The binder covered a surface of a Ligilactobacillus acetyltransferase made up of the target's N-terminal strand and a neighbouring helix. An exposed strand edge offers backbone hydrogen bonds, while the side chains around it offer surfaces for packing. All structures and binding changes described here were computed rather than measured.

Target sequence: MAVIYTRKATIDDLNKIMSIVEDARELFKNDKIPQWQGSYPDEKRFKEDINNEEAYVLIVDDEVAGIGVLTTERQENYDAIEEGSWKRDDDYAAIHRAAISSKFRGMHLSNYLFSGLITIGVQKGYKDFRIDTHPGNERMKGLSEKFGFEKRGIIYVDEKIEPIRYAYELNL

Starting minibinder, 72 residues: GKREDMVIVVVVDDDGRTYTFNFFFVDGKLIKIEAEDEDGEKLSKDEMAEIFAAANLDELAAQLAEALSANQ

This is the structural model for those sequences.
């Protein structure tokens, strides 16, 4: 029997968070997805996310099994969306820096992480959620569509290699 | 004002079946629990009690309540 839930990350989680992120870098590399191949996301960024109370961990039986960030600040690069438009012009929450530990394979943990983050955003009063992902990231595209996100266009991130991202929006 | 929180807790049994418990808190106090099976059917009180005991959910609920208490 396993118990799964999402809670705010603390500094004590940081070493496990970074281990999960490094495993995710390797997965992206093996899948030829040019995300996370430089310094971003680094330990300093996750410390900032934790200090801002925007980082969350997915827990499986008292073990940290996933990481995700739910931001409520305006994402300036989202304002410059191309090849489409956002459907809502309201306040939104954005999901960033999400990864699942490879230790917990076969448990569909990405579903629980997304469900947890969306629930937290709803509790904070948000009805609109945004994400972005590299066009080659089939796992994130599939997960987003499974949760009812729809592609709205493209945006660019501050990366030197393939900065293009597909922009997805969930309207509740 | 009152601070409202909901925590989704998923229990996966040994057969791989899932049960979703929505814990509702007001000012760090647990006020309501809703529980459904993987088909979205509401659990009976007996089913809820069995799973609560098997997964030590009363202990988790107490931990969550403490963490969510006002001015934590």
């Amino acid at each position: 029997m396993a118990v799964i839930y999402t809670r705010k990350a603390t500094i004590d989680d940081l070493n496990k968070i970074m281990s999960i992120v490094e495993d995710a870098r390797e997965l992206f590399k093996n899948d030829k997805i040019p995300q996370w191949q430089g310094s971003y996301p680094d330990e300093k960024r996750f410390k900032e996310d934790i200090n801002n109370e925007e980082a969350y961990v997915l827990i499986v039986d008292d073990e940290v099994a996933g990481i995700g960030v739910l931001t409520t600040e305006r994402q300036e690069n989202y304002d410059a969306i191309e090849e489409g438009s956002w459907k809502r012009d309201d306040d939104y929450a954005a999901i960033h820096r999400a990864a699942i530990s490879s230790k917990f394979r076969g448990m569909h943990l990405s579903n629980y992480l997304f469900s947890g983050l969306i629930t937290i955003g709803v509790q904070k009063g948000y009805k609109d959620f945004r994400i972005d992902t590299h066009p080659g990231n089939e796992r994130m595209k599939g997960l987003s569509e499974k949760f009812g996100f729809e592609k709205r266009g493209i945006i660019y991130v501050d990366e030197k290699i393939e900065p293009i991202r597909y922009a997805y929006e969930l309207n509740l | 004002g009152k601070r409202e929180d909901m925590v989704i807790v998923v229990v996966v049994d040994d057969d791989g079946r899932t049960y979703t418990f929505n814990f509702f808190f007001v000012d760090g106090k647990l006020i309501k629990i809703e529980a459904e099976d993987e088909d979205g059917e509401k659990l009976s009180k007996d089913e809820m009690a069995e799973i609560f005991a098997a997964a030590n959910l009363d202990e988790l609920a107490a931990q969550l309540a403490e963490a969510l208490s006002a001015n934590q």

The binder's first strand initially paired with the target's, joining binder Val10 to target Ile4 and binder Val12 to target Ala2. Along it, Met6, Ile8 and Val10 met the target helix at Gln123, Thr119 and Tyr112, respectively. On the other face, binder Val9, Leu60 and Leu64 gathered around target Tyr5.

## I8V+V9R+D13E

I8V+V9R+D13E was a large loss for predicted binding. Binder Val9 had rested on target Tyr5, whereas Arg9 hydrogen-bonded to target Ser115 and Thr119. Binder Val8 lost the packing that isoleucine had made with target Thr119. Binder Asp13 had only grazed target Met1, but Glu13 engaged target Ala2, Ile4 and Tyr112.

The binder shifted, losing its backbone bonds to target Ile4 and Gln123. The new polar contacts probably came at the expense of strand alignment, and the starting design was retained.

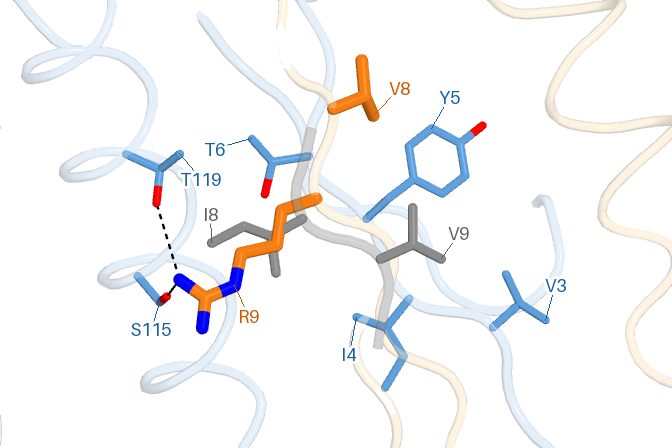
V9R and I8V, with old side chains in gray and new ones in orange, beside target residues in blue, including Tyr5, Ser115 and Thr119. Throughout, dashed lines are the polar contacts of just the one model drawn; a bond that most other predictions lack is treated as absent in the text.

## M6L+I8V+A67L

Under M6L+I8V+A67L, the predicted affinity moved upward. Binder Leu6 gave up methionine's backbone bond to target Gln123 but spread its packing across Thr119, Ile120 and Gln123. Binder Val8 now stayed against target Thr119, reached Gly116 and formed a backbone bond with Thr6. In the binder's second helix, Leu67 lay against target Arg7 and Thr10, where alanine had made no lasting contact.

Longer strand pairing and broader nonpolar packing plausibly contributed, though no substitution was isolated. All three were carried forward.

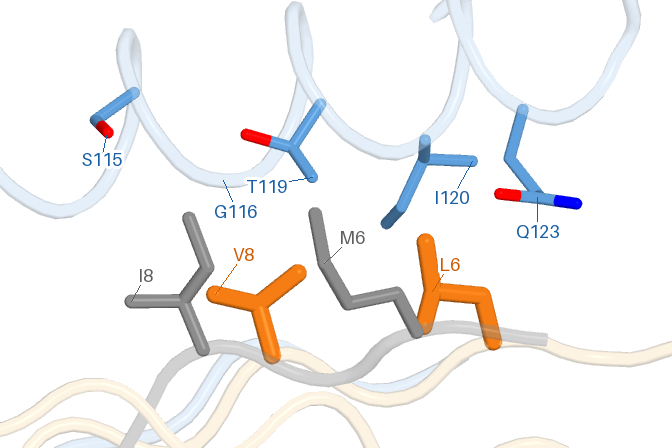
I8V and M6L beside target Gly116, Thr119, Ile120 and Gln123.

## N22S+L60F

For the N22S+L60F variant, the modelled affinity declined sharply. Position 22, in the binder's second strand, only brushed target Thr119 before and after. Phe60, in the second helix, kept leucine's contact with target Tyr5 and added Val3. Elsewhere, binder Thr18 reached target Tyr112 and binder Leu64 left target Arg7. These contacts did not readily explain so large a decline, and neither substitution was kept.

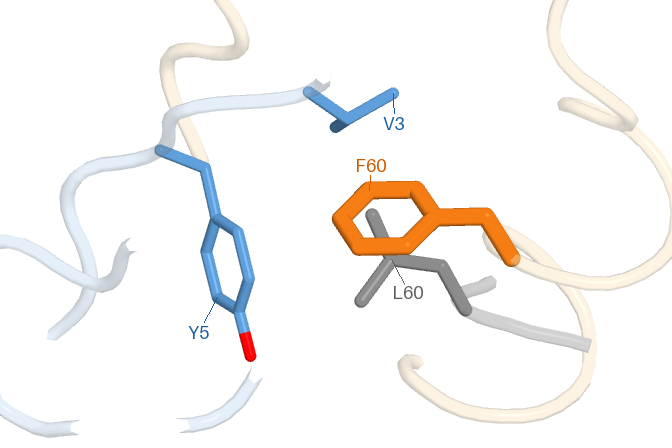
L60F beside target Val3 and Tyr5.

## V8Q+L60V+L64K

V8Q+L60V+L64K was a heavy loss for computed binding. Binder Val8 had paired with target Thr6 and fitted against Gly116 and Thr119, while binder Leu60 and Leu64 had touched target Tyr5 and Arg7, respectively. The variant could not be placed reliably, so its contacts were unknown. Making two nonpolar interface positions polar and shortening another may have undermined the packing. The set was discarded.

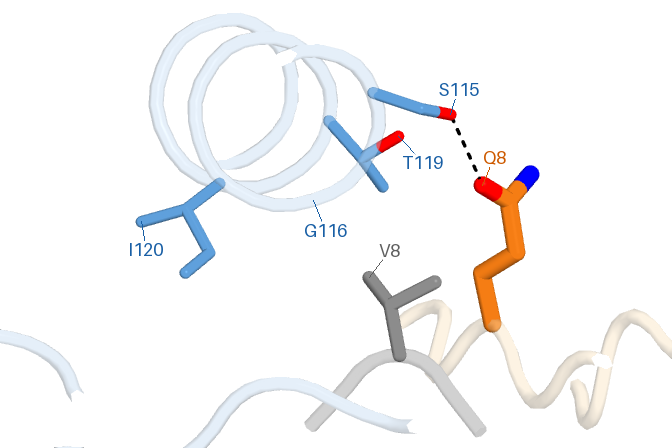
V8Q with target Ser115, Gly116, Thr119 and Ile120.

## D14N+F24L+L64F+L67V

Under D14N+F24L+L64F+L67V, the expected affinity moved steeply downward. Binder Asn14 preserved the loop's hydrogen bond to the backbone of target Met1, and binder Leu24 still met target Gln123. In the second helix, Phe64 lay against target Tyr5 instead of Arg7, while the shorter Val67 lost target Arg7 and scarcely reached Thr10.

Binder Val7 and Leu57 also parted from target Tyr5 and Val3, suggesting a poorer fit over the target strand. The best design so far was unchanged.

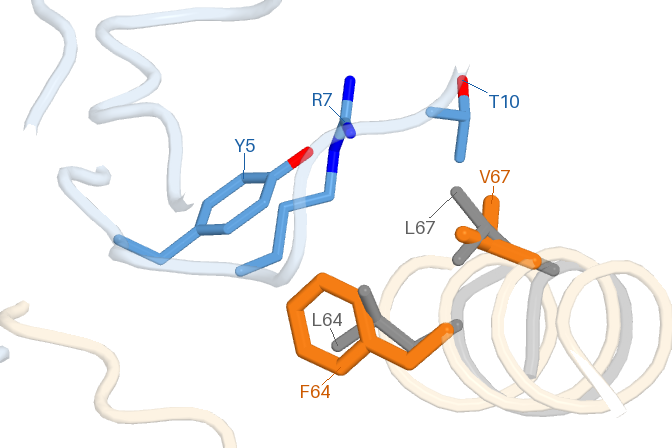
L64F and L67V near target Tyr5, Arg7 and Thr10.

## K2P+V12I

For the K2P+V12I variant, the predicted affinity improved. Binder position 2, in the N-terminal loop, had no persistent target contact as either residue, and Ile12 kept valine's backbone bond to target Ala2. Isoleucine suits a strand and offers more nonpolar surface, while proline restricts a loop, but the contacts did not establish either as the cause. Both entered the best design so far.

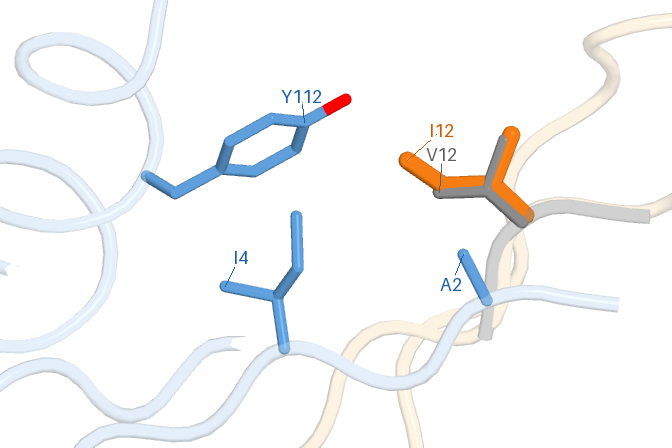
V12I beside target Ala2, Ile4 and Tyr112.

## K42P+E66D

K42P+E66D was essentially binding-neutral in the prediction. Neither binder position, 42 in a loop or 66 in the second helix, engaged the target steadily before or after, which was consistent with the outcome. The pair was not adopted.

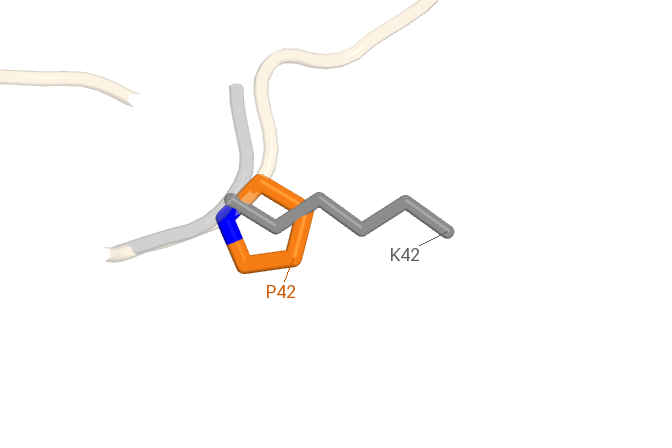
K42P, with no target residue close enough to be drawn.

## V10E+L60F

Under V10E+L60F, the modelled affinity moved far downward. Binder Glu10 retained valine's backbone bond to target Ile4 and its packing against Tyr112, and added a hydrogen bond to Ser115. Binder Phe60 again spanned target Val3 and Tyr5. Further contacts appeared in and near the first strand, but binder Leu57 and Leu64 lost target Val3 and Arg7.

Partly burying a carboxylate may have been costly, although L60F had already accompanied a large decline without it. Both were dropped.

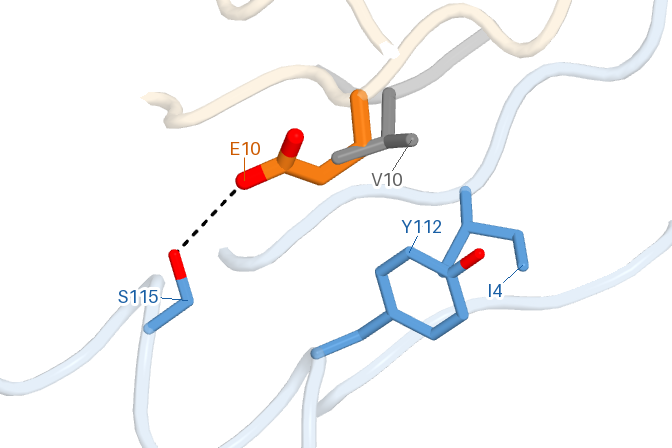
V10E beside target Ile4, Tyr112 and Ser115.

## D13E+F24L

For the D13E+F24L variant, the computed affinity declined greatly. In the best design so far, Asp13 lay against target Met1 and Phe24, in the second strand, against target Gln123. No dependable arrangement of the complex emerged for the variant, leaving the cause unresolved. Each substitution had appeared in an earlier losing set, and neither was retained.

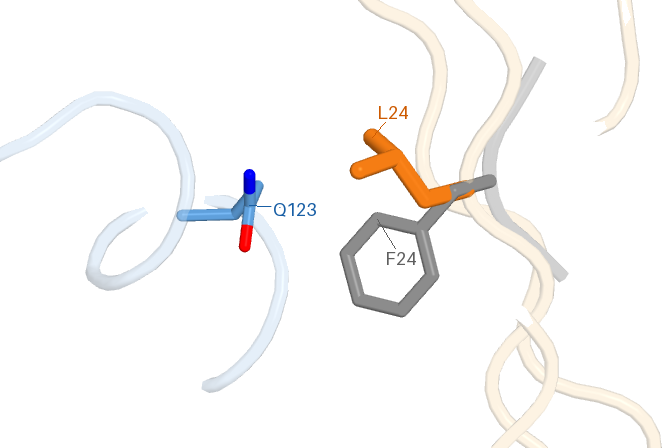
F24L near target Gln123, with the variant laid onto the earlier design's pose.

## A54S+L60M+L64N+N71D

A54S+L60M+L64N+N71D was a major loss for predicted binding. Binder Ser54 and Met60 maintained the contacts with target Met1 and Tyr5, but Asn64 only skimmed target Tyr5 and Arg7, both of which leucine had covered in the best design so far. Binder position 71, previously unengaged, gained a salt bridge to target Lys8 but brought its negative charge near target Glu53, which lost its salt bridge to binder Arg3.

Weaker nonpolar packing and charge repulsion may have outweighed the new ion pair. The variant was set aside.

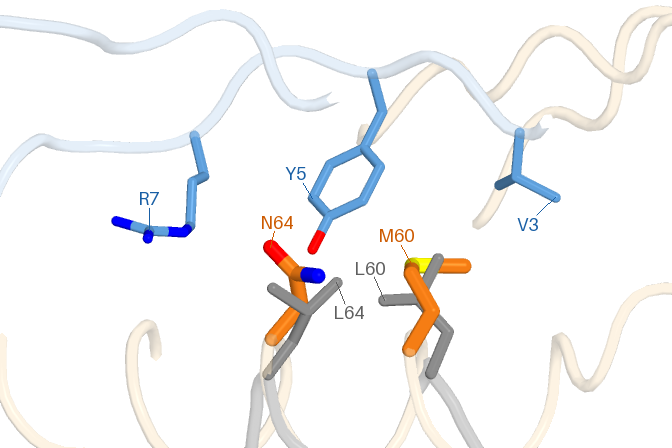
L64N and L60M near target Val3, Tyr5 and Arg7.

## V9Y+A54L

Under V9Y+A54L, the expected affinity fell steeply. Binder Val9 had sat against target Tyr5, and Ala54, in the binder's first helix, against target Met1. Both replacements were bulkier, and tyrosine may have crowded the cluster around Tyr5, but the variant's placement was too uncertain to confirm this. Neither was carried forward.

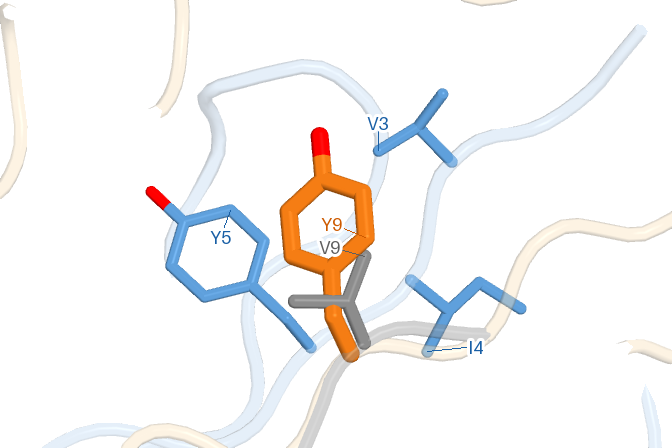
V9Y with target Val3, Ile4 and Tyr5.

## T20V+E36Y+K45E+F52M

For the T20V+E36Y+K45E+F52M variant, the modelled affinity improved. These positions, in the binder's second and third strands and first helix, made no stable target contact before or after. The interface merely lost the contact between binder Leu64 and target Arg7, which did not explain the gain. An indirect effect was possible, since valine and tyrosine both suit strands. All four joined the best design so far.

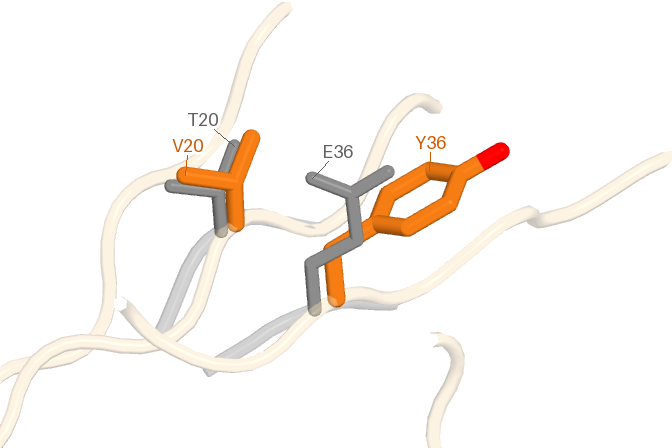
T20V and E36Y, with no target residue near enough to be shown.

## D13E+L60I+N71T

D13E+L60I+N71T was a large loss for computed binding. Binder Glu13 exchanged aspartate's contact with target Met1 for a backbone bond to Ala2, along with packing and a hydrogen bond at Tyr112. Binder Ile60 touched target Val3 as well as Tyr5, and binder Leu64 regained target Arg7. Binder Thr71 lost the contact that asparagine had by then formed with target Thr10.

The added contacts thus gave little warning of the outcome, and the substitutions were not kept.

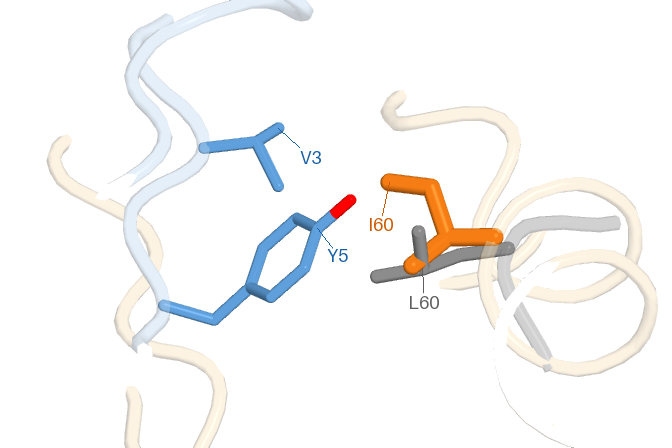
L60I beside target Val3 and Tyr5.

## I31V+A54K

Under I31V+A54K, the predicted affinity hardly moved. Binder position 31, in the third strand, remained without a steady target partner, and Lys54 lay against target Met1 as alanine had. The site apparently had room for a long, flexible side chain, but the best design so far was retained.

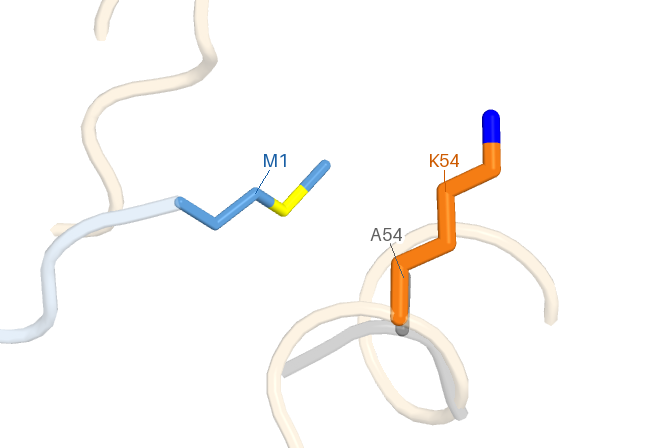
A54K beside target Met1.

## F23M+I33V

For the F23M+I33V variant, the expected affinity held roughly steady. Both positions, in the binder's second and third strands, stayed hydrophobic and had no lasting target contact in either form. Neither substitution was taken up.

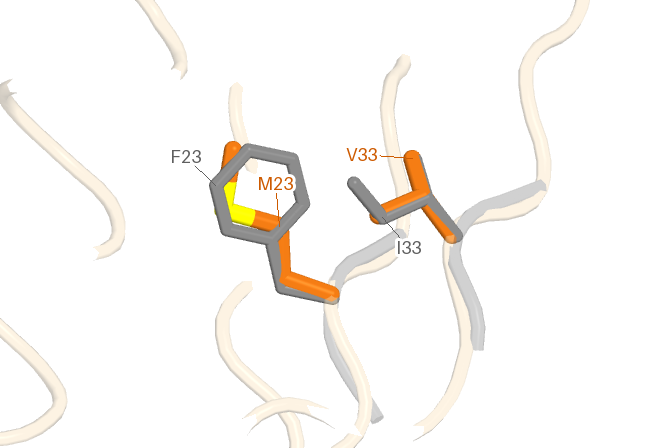
F23M and I33V, with no target residue within drawing distance.

## The final design and the target's preferences

The best design overall combined M6L+I8V+A67L, K2P+V12I and T20V+E36Y+K45E+F52M. It was predicted to bind far better than the starting design, with a confidently modelled interface.

Final sequence: GPREDLVVVVVIDDDGRTYVFNFFFVDGKLIKIEAYDEDGEKLSEDEMAEIMAAANLDELAAQLAELLSANQ

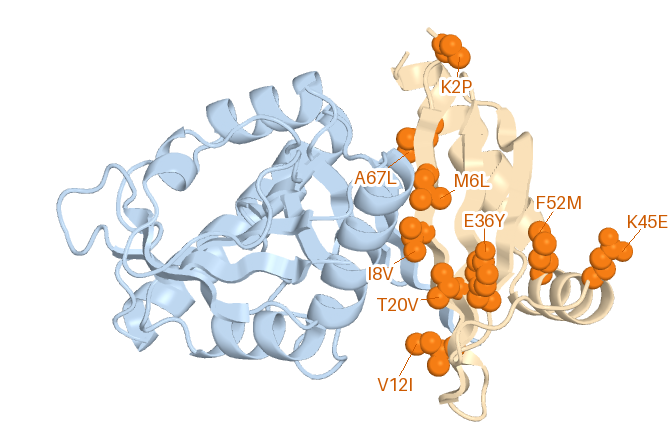
The final complex, with the target in pale blue, the binder in pale orange and side chains that differ from the start as orange spheres.

The predictions favored a binder strand paired through the backbones of Val8, Val10 and Ile12 with target Thr6, Ile4 and Ala2. Together with binder Leu6, these branched, nonpolar residues also covered the target helix from Tyr112 to Gln123, assisted by binder Phe24. On the opposite face, the favored side chains were aliphatic: binder Val7, Val9, Leu60 and Leu64 around target Tyr5, binder Leu57 on target Val3, and binder Leu67 on target Arg7 and Thr10. Charged residues sat at the ends, where binder Arg3 and Asp5 paired with target Glu53 and Lys8, and binder Asp13 and Asp14 met target Met1.

The predictions disfavored variants with polar or bulky residues at binder positions 8 to 10, glutamate at 13, leucine at 24, or any tested replacement of Leu60 or Leu64, although each came with other substitutions. Overall, they favored preserving the strand pairing and its close aliphatic packing over adding side-chain hydrogen bonds.